Target, a bacterial NifU family protein: MAETVTSNGPAAGAGTPATEVGTPATGAGTRERVEAVLEMIRPYVQADGGDIELVDIVEDIVQIRLAGACVGCMYSMMTLQAGIERMLKEQVPEIKAVEAIPF

Starting design, a 79-residue minibinder: PSASEGESEAARDARFRRLIEEFREDEPELRRRYREVRRRGGSEDAEAEIAELRAAIKANRLNLKIIINVWLDLRAARQ

Here is the predicted structure of the unmutated complex.
Amino acid sequence: MAETVTSNGPAAGAGTPATEVGTPATGAGTRERVEAVLEMIRPYVQADGGDIELVDIVEDIVQIRLAGACVGCMYSMMTLQAGIERMLKEQVPEIKAVEAIPF
Amino acid sequence: PSASEGESEAARDARFRRLIEEFREDEPELRRRYREVRRRGGSEDAEAEIAELRAAIKANRLNLKIIINVWLDLRAARQ
């Protein structure tokens, strides 16, 4: 995995190498940690016939796009979005909310 | 994961258990509403509501699958 290797380099080397990792290290930015969680989620969404994409993060609100078979029903999208939000807040506590945006 | 610290790991496990329980508790209510609407059945409004409830049940099950598997992946990553 190359996502923990930052092109910005040297600051990460001084930090805390043995922090809570399984996703990008604690020194990683909010976006990188959100991306890592979404990568863990994506295979299961894809196996169910959908997909999930990070669009942007604005003021700690995570904007995602949900695609595939699950998208045809608004309640399905809302239910999945709520679950993703709960999981993201568990792993990235600074996130305020998750919003699904249209295509 | 917070794999190196046993207490931090225990706190994470407890939070995942709570999430799983929340989604597990949502399913009976969705199924009850589905059965009530289906009993009423036969109108376009009822059919649309049935489709929405069925999709919500499916999405809730996907959330459970995701939560469980993310938890397992995080536990495996500390190895």

The site on the target is mostly helical. Met40, Ile41, Tyr44, Leu80 and Met87 offer a hydrophobic surface, accompanied by charged Asp48, Arg86 and Glu90 and by a stretch running from Cys73 through Tyr75 and Ser76 to Thr79. The binder's first helix meets target Arg86 and Glu90, while its second covers most of the rest.

Every structure here, and every gain, loss or tie in binding, is computed rather than measured. Each round mutates the working design, the best so far. Residues belong to the binder unless assigned to the target.

## Round 1

Problem: What do Pro1 to Gly, Arg15 to Met and Phe16 to Leu do to the predicted strength of the complex?

Solution: They weaken it, and the starting design stays. Pro1 has no lasting contact, but Arg15 and Phe16 both rest against target Glu90, with Arg15 forming a salt bridge. Neutral methionine cannot replace that charge pairing, a plausible cost, although the variant cannot be placed reliably enough to check.

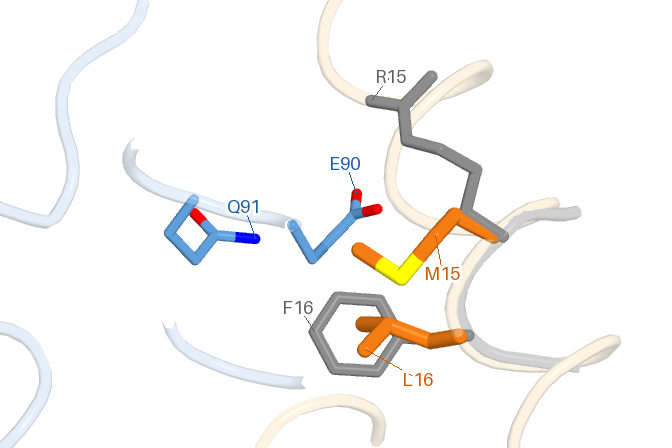
Arg15 to Met and Phe16 to Leu, overlaid on the earlier pose near target Glu90 and Gln91, with old side chains gray, new ones orange and target residues blue. Dashes in these pictures mark polar contacts in a single prediction; the text follows the consensus of the predictions, so the two can differ.

## Round 2

Problem: Could Leu19 to Phe, Phe23 to Asn and Ala56 to His boost affinity?

Solution: No, they likely reduce it. Phe19 keeps the contact with target Arg86, but small, polar Asn23 loses the ring's packing against target Gly83 and Arg86. Position 56 trades packing on target Tyr75 for a graze of Thr79. Either loss could contribute.

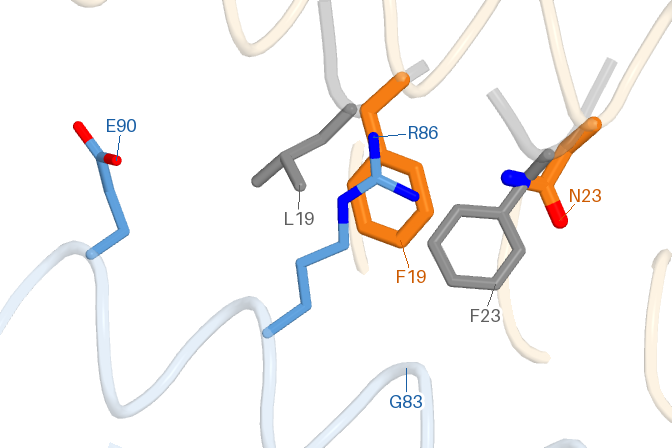
Leu19 to Phe and Phe23 to Asn, with target Gly83, Arg86 and Glu90.

## Round 3

Problem: What is the expected outcome of Leu74 to Val?

Solution: Probably unchanged binding, so leucine stays. The shorter valine no longer reaches target Met40, suggesting that this contact near the end of the second helix contributes little.

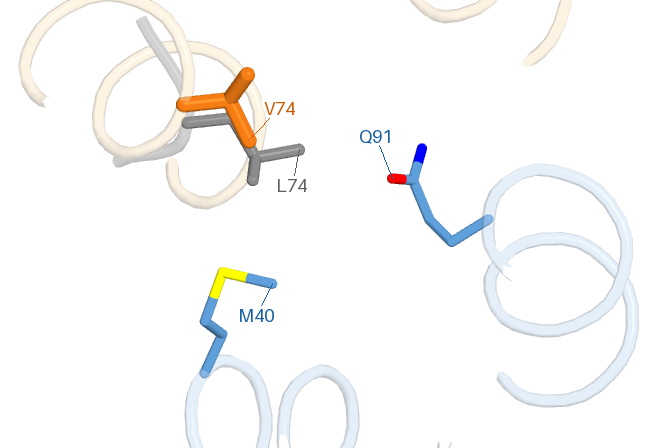
Leu74 to Val, with target Met40 and Gln91.

## Round 4

Problem: How, does Val70 to Ile change predicted binding?

Solution: It leaves binding about as is, and valine stays. Both branched, hydrophobic side chains lie against target Met40, and the extra carbon finds no new partner.

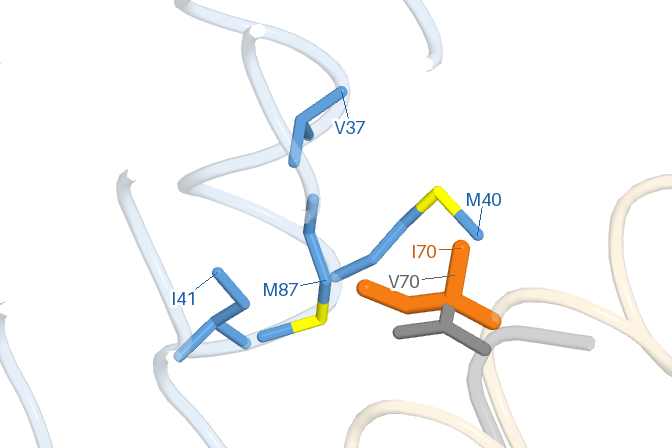
Val70 to Ile, with target Val37, Met40, Ile41 and Met87.

## Round 5

Problem: True or false: together, Ala55 to Leu, Ala56 to Glu, Lys58 to Tyr and Leu62 to Gln change predicted binding very little?

Solution: False; it deteriorates sharply. Originally, the alanines sit against target Cys73 and Tyr75, Lys58 grazes target Asp48, and Leu62 packs against target Asp48 and Leu80. Crowding at the alanine sites or a polar amide beside target Leu80 could be responsible, but the variant has no trustworthy pose.

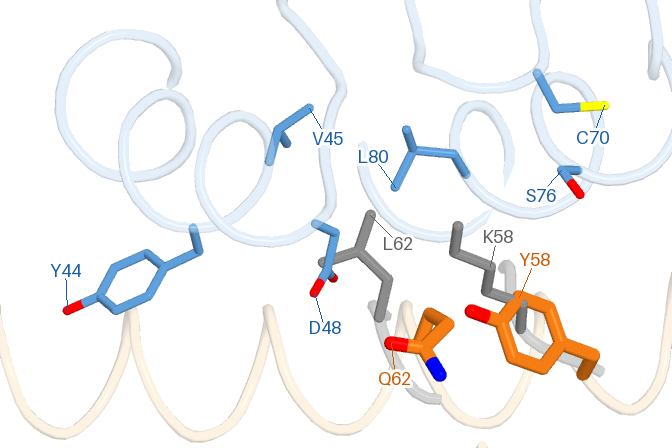
Leu62 to Gln and Lys58 to Tyr, with target Asp48, Ser76 and Leu80 among the residues drawn.

## Round 6

Problem: Do Phe16 to Met, Glu52 to Asn and Ala77 to Lys improve predicted binding?

Solution: No, they are roughly neutral and are not kept. Met16 takes over the packing on target Glu90. Asn52 retains target Tyr75 but loses Cys73, and position 77 has no stable contact either way.

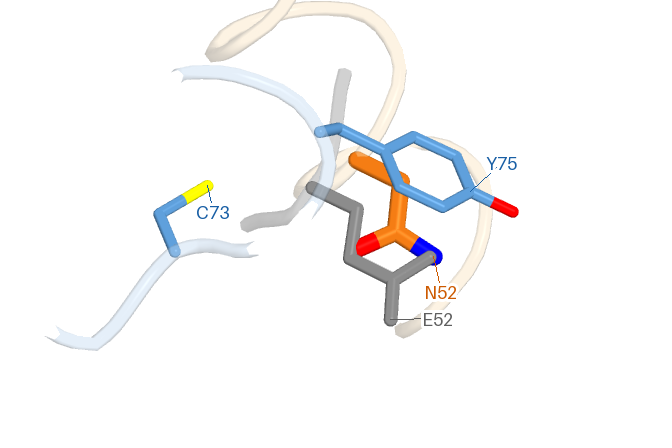
Glu52 to Asn, with target Cys73 and Tyr75.

## Round 7

Problem: What does Ala59 to Gly do to the modelled strength of the complex?

Solution: Nothing notable, so alanine stays. Without its methyl group, position 59 only brushes target Ser76 and Thr79. The binder shifts, Leu19 reaches target Met87, and Lys65 forms a salt bridge with target Asp48, while Glu52 leaves target Cys73. Gains and losses may cancel.

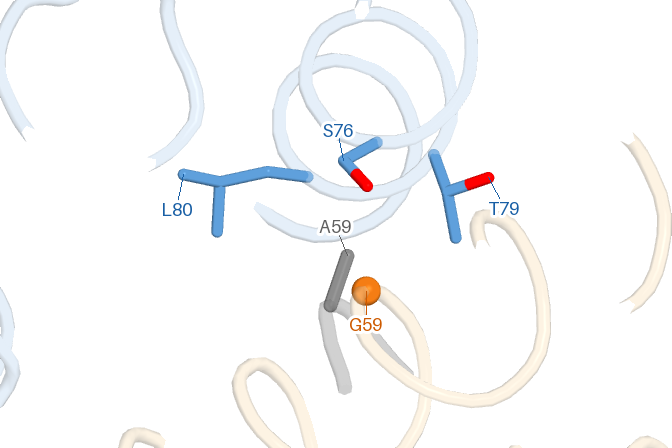
Ala59 to Gly, with target Ser76, Thr79 and Leu80.

## Round 8

Problem: Could Phe16 to Met, Ala55 to Gly and Ile67 to Ala boost affinity?

Solution: Yes, they likely do, and all three enter the working design. Met16 still meets target Glu90, and Ala67 still meets target Met87. Gly55 gives up target Cys73 and just skims Ser76. Leu19 gains target Met87, while Phe23 loses target Arg86. Trimming side chains may let the helices settle more comfortably, but no single mutation can claim the gain.

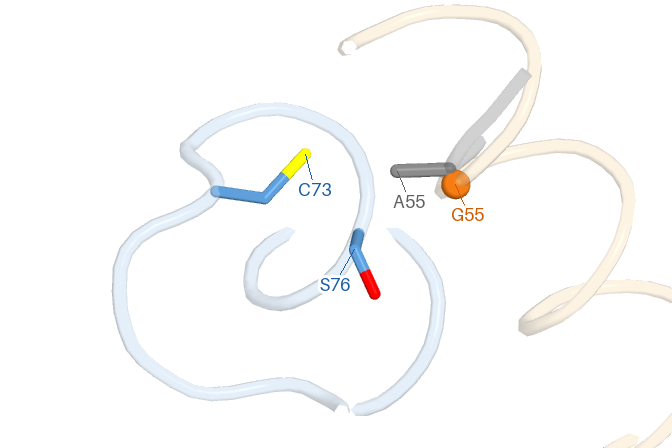
Ala55 to Gly, with target Cys73 and Ser76.

## Round 9

Problem: What is the expected outcome of Glu52 to Trp?

Solution: Probably unchanged binding, so glutamate stays. Tryptophan packs against target Tyr75 but lacks glutamate's contact with Cys73, and Ala56 loses its own contact with that tyrosine. A large aromatic ring apparently offers no net advantage here.

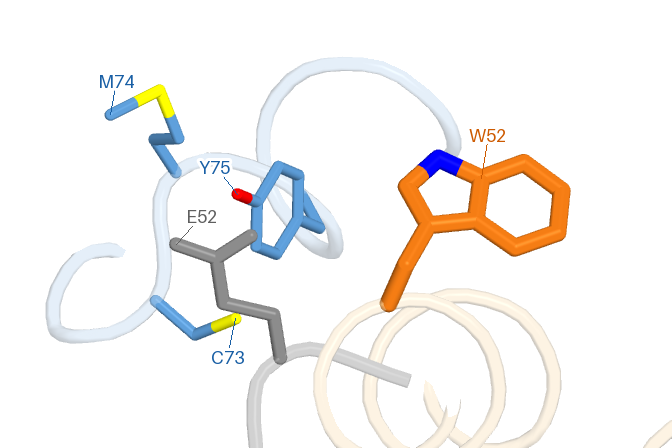
Glu52 to Trp, with target Cys73, Met74 and Tyr75.

## Round 10

Problem: How do Arg33 to Met, Asn63 to Asp, Trp71 to Met and Leu74 to Glu change predicted binding?

Solution: They erode it. Asn63 donates a hydrogen bond to the backbone of target Thr79. Aspartate cannot, and it sets a charge against target Leu80 and Gly83, making it a reasonable suspect. Glu74 also loosens leucine's packing on target Met40 and Gln91. Position 33 loses a faint touch on target Tyr75, and position 71 stays off the interface.

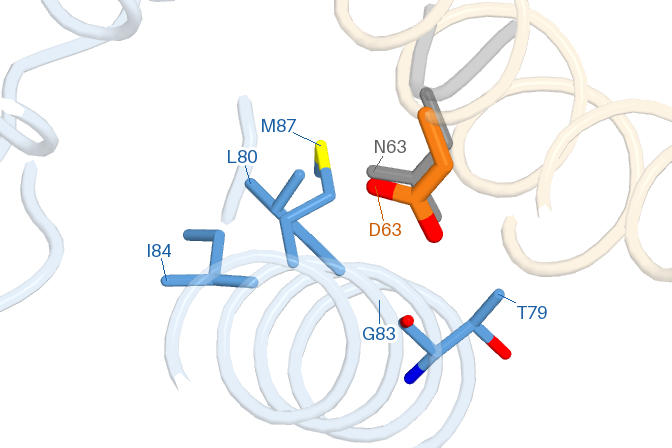
Asn63 to Asp, with the old binder overlaid on the new pose near target Thr79, Leu80 and Gly83.

## Round 11

Problem: True or false: Arg15 to Tyr changes predicted binding very little?

Solution: False; it deteriorates, and arginine stays. Tyrosine still packs against target Glu90 but cannot form the salt bridge, and a hydrogen bond gained between Asp73 and target Tyr44 does not compensate. This lone mutation points to the value of positive charge at position 15, consistent with round 1.

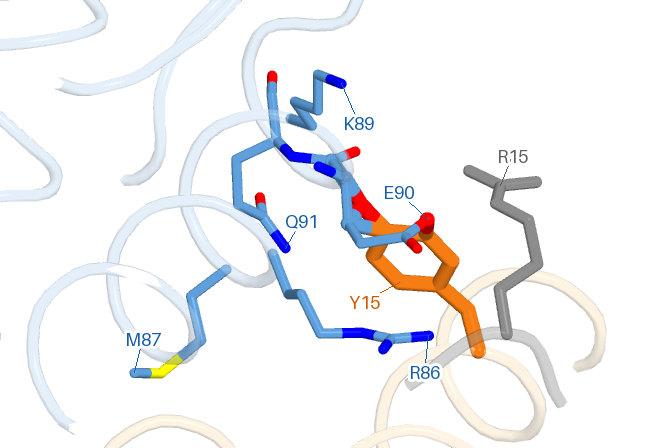
Arg15 to Tyr, with target Glu90 and its neighbours Arg86, Met87, Lys89 and Gln91.

## Round 12

Problem: Does Ala59 to Gly improve predicted binding in the present working design?

Solution: Yes, and it is carried forward. As before, packing on target Ser76 and Thr79 fades to a light touch, and here Ala56 also loses its packing on target Tyr75. These contacts do not explain the gain. The same mutation is neutral in round 7, so its benefit seems to depend on the changes adopted in round 8.

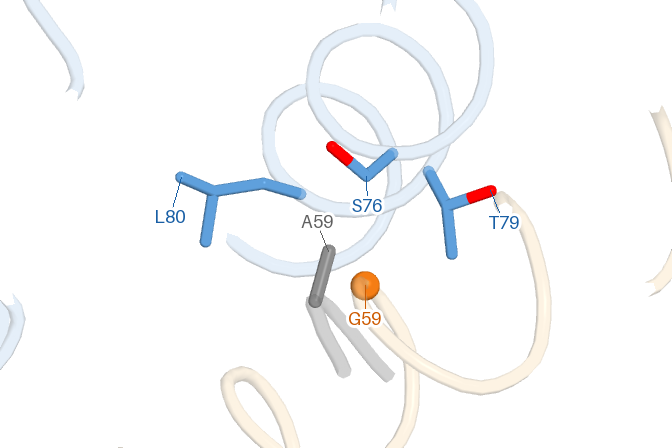
Ala59 to Gly, with target Ser76, Thr79 and Leu80.

## Round 13

Problem: What does Lys58 to Arg do to the predicted strength of the complex?

Solution: Nothing notable, so lysine stays. Lysine now lies against target Cys70 and Ser76, whereas arginine forms a salt bridge with target Asp48. The exchange appears even: a new salt bridge need not be a net gain.

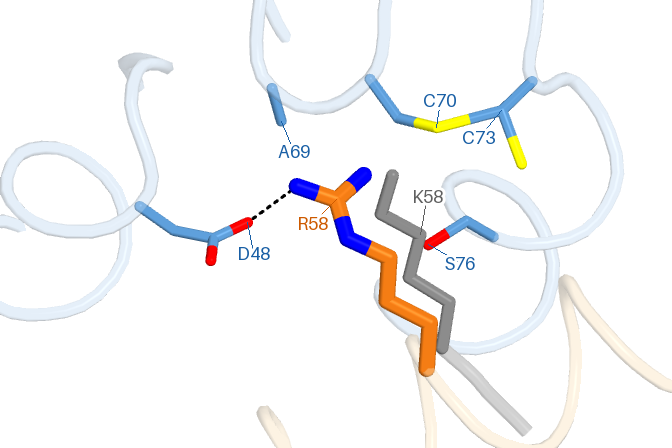
Lys58 to Arg, with target Asp48, Cys70 and Ser76 among the residues drawn.

## Round 14

Problem: Could Glu7 to Asp, Glu22 to Arg, Ala56 to Asp and Ala67 to Val boost affinity?

Solution: No, they likely reduce it. Glu22 forms a salt bridge with target Arg86, whereas Arg22 brings two positive charges together. That repulsion may outweigh the new hydrogen bond from Asp56 to target Thr79. Val67 keeps the contact with target Met87, and loop position 7 has no steady partner.

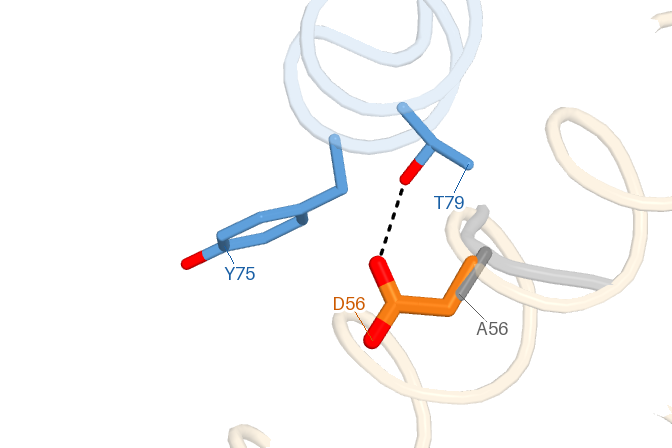
Ala56 to Asp, with the old binder overlaid on the new pose near target Tyr75 and Thr79.

## Round 15

Problem: What is the expected outcome of Arg12 to Tyr, Met16 to Leu and Glu52 to Leu?

Solution: Probably greatly diminished binding. Tyr12 packs against target Gln91, which arginine only grazes, while Leu16 mostly loses methionine's contact with that residue. Leu52 stays on target Tyr75. Branched leucine may fit position 16 poorly, as it also appears in round 1, but these modest contact changes do not account for so large a drop.

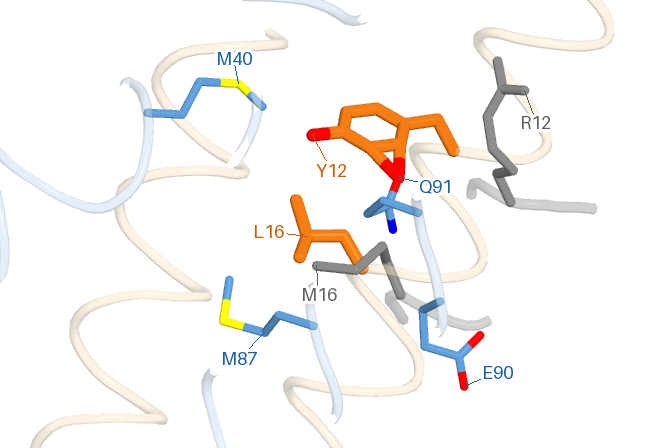
Arg12 to Tyr and Met16 to Leu, with target Met40, Met87, Glu90 and Gln91.

## Round 16

Problem: How do Ser4 to Ile, Arg12 to Asn, Glu52 to Met and Asp73 to Glu change predicted binding?

Solution: They boost it, and all four join the working design. Ile4 gives a previously unengaged loop position a hydrophobic contact with target Pro93. Asn12 turns a glancing contact with target Gln91 into a hydrogen bond, and Met52 keeps target Tyr75. Glu73, one carbon longer than aspartate, packs on target Met40 and hydrogen-bonds to Tyr44, both only brushed before. Any of these could contribute.

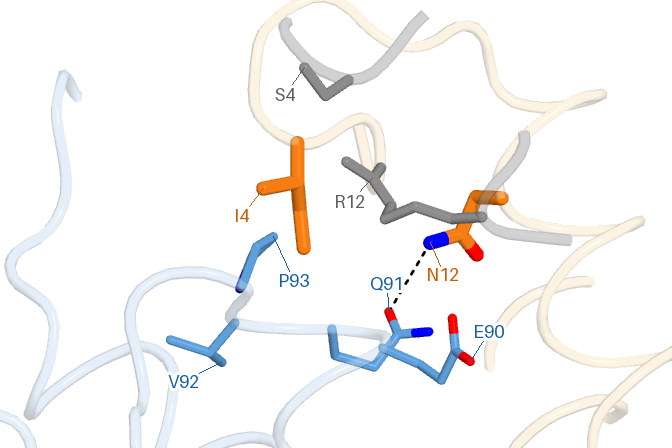
Arg12 to Asn and Ser4 to Ile, with target Glu90, Gln91, Val92 and Pro93.

## Round 17

Problem: True or false: together, Ile4 to Leu, Arg18 to Gln and Asn60 to Tyr change predicted binding very little?

Solution: False; it deteriorates sharply. Leu4 loses the contact with target Pro93, and position 18 remains without a partner. Tyr60 presses against target Thr79, which asparagine only skims. The lost loop contact or added bulk could be at fault, but the two are not tested separately.

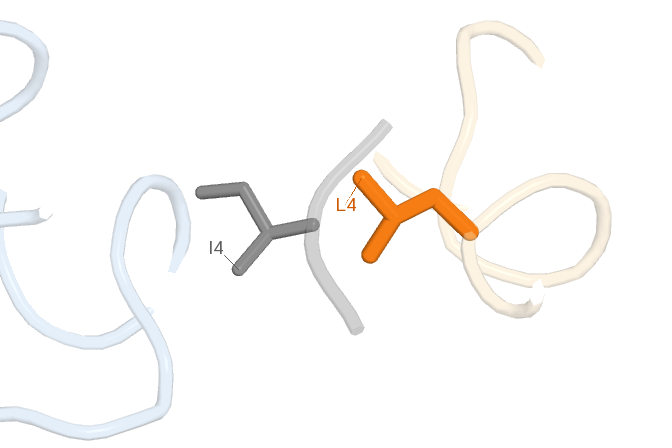
Ile4 to Leu, with the old binder overlaid on the new pose and no target residue near enough to draw.

## The final design

The best design comes from round 16 and combines the mutations of rounds 8, 12 and 16. It is predicted to bind far better than the start, with a confidently modelled interface.

Final sequence: PSAIEGESEAANDARMRRLIEEFREDEPELRRRYREVRRRGGSEDAEAEIAMLRGAIKGNRLNLKIAINVWLELRAARQ

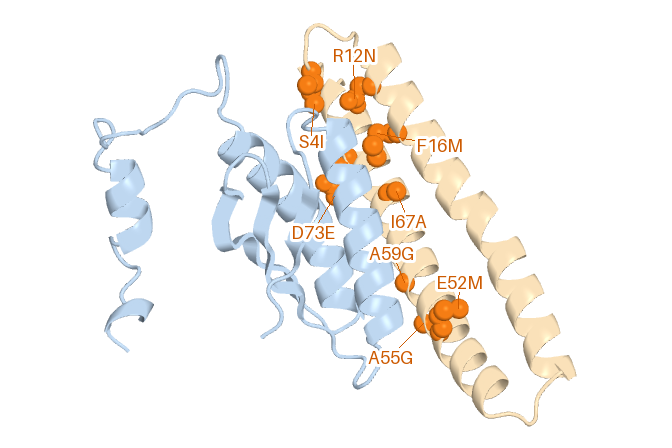
The final complex, with the target pale blue, the binder pale orange and side chains that differ from the start as orange spheres.

## What this target wants

The predictions favor a hydrophobic center on the second helix: Leu62 against target Leu80, Ile66 against target Ile41, Tyr44 and Met87, and Val70 against target Met40. Asn63 supplies a hydrogen-bond donor to the backbone of target Thr79, while Asn69 and Glu73 bond to target Tyr44. On the first helix, they favor positive Arg15 opposite target Glu90, negative Glu22 opposite target Arg86, and hydrophobic Leu19 and Phe23 over target Gly83, Arg86 and Met87.

Small residues at 55, 59 and 67, with Met16, are favored in combination, as are Ile4 and Asn12 reaching target Pro93 and Gln91. Position 52 accepts varied side chains against target Tyr75, and positions 70 and 74 tolerate modest hydrophobic swaps.

The clearest thing to avoid is losing the charge at 15. On the weaker evidence of grouped mutations, the predictions also discourage positive charge at 22, aspartate at 63, polar replacements at 23 or 62, leucine at 16, and larger side chains at 55, 56 or 60.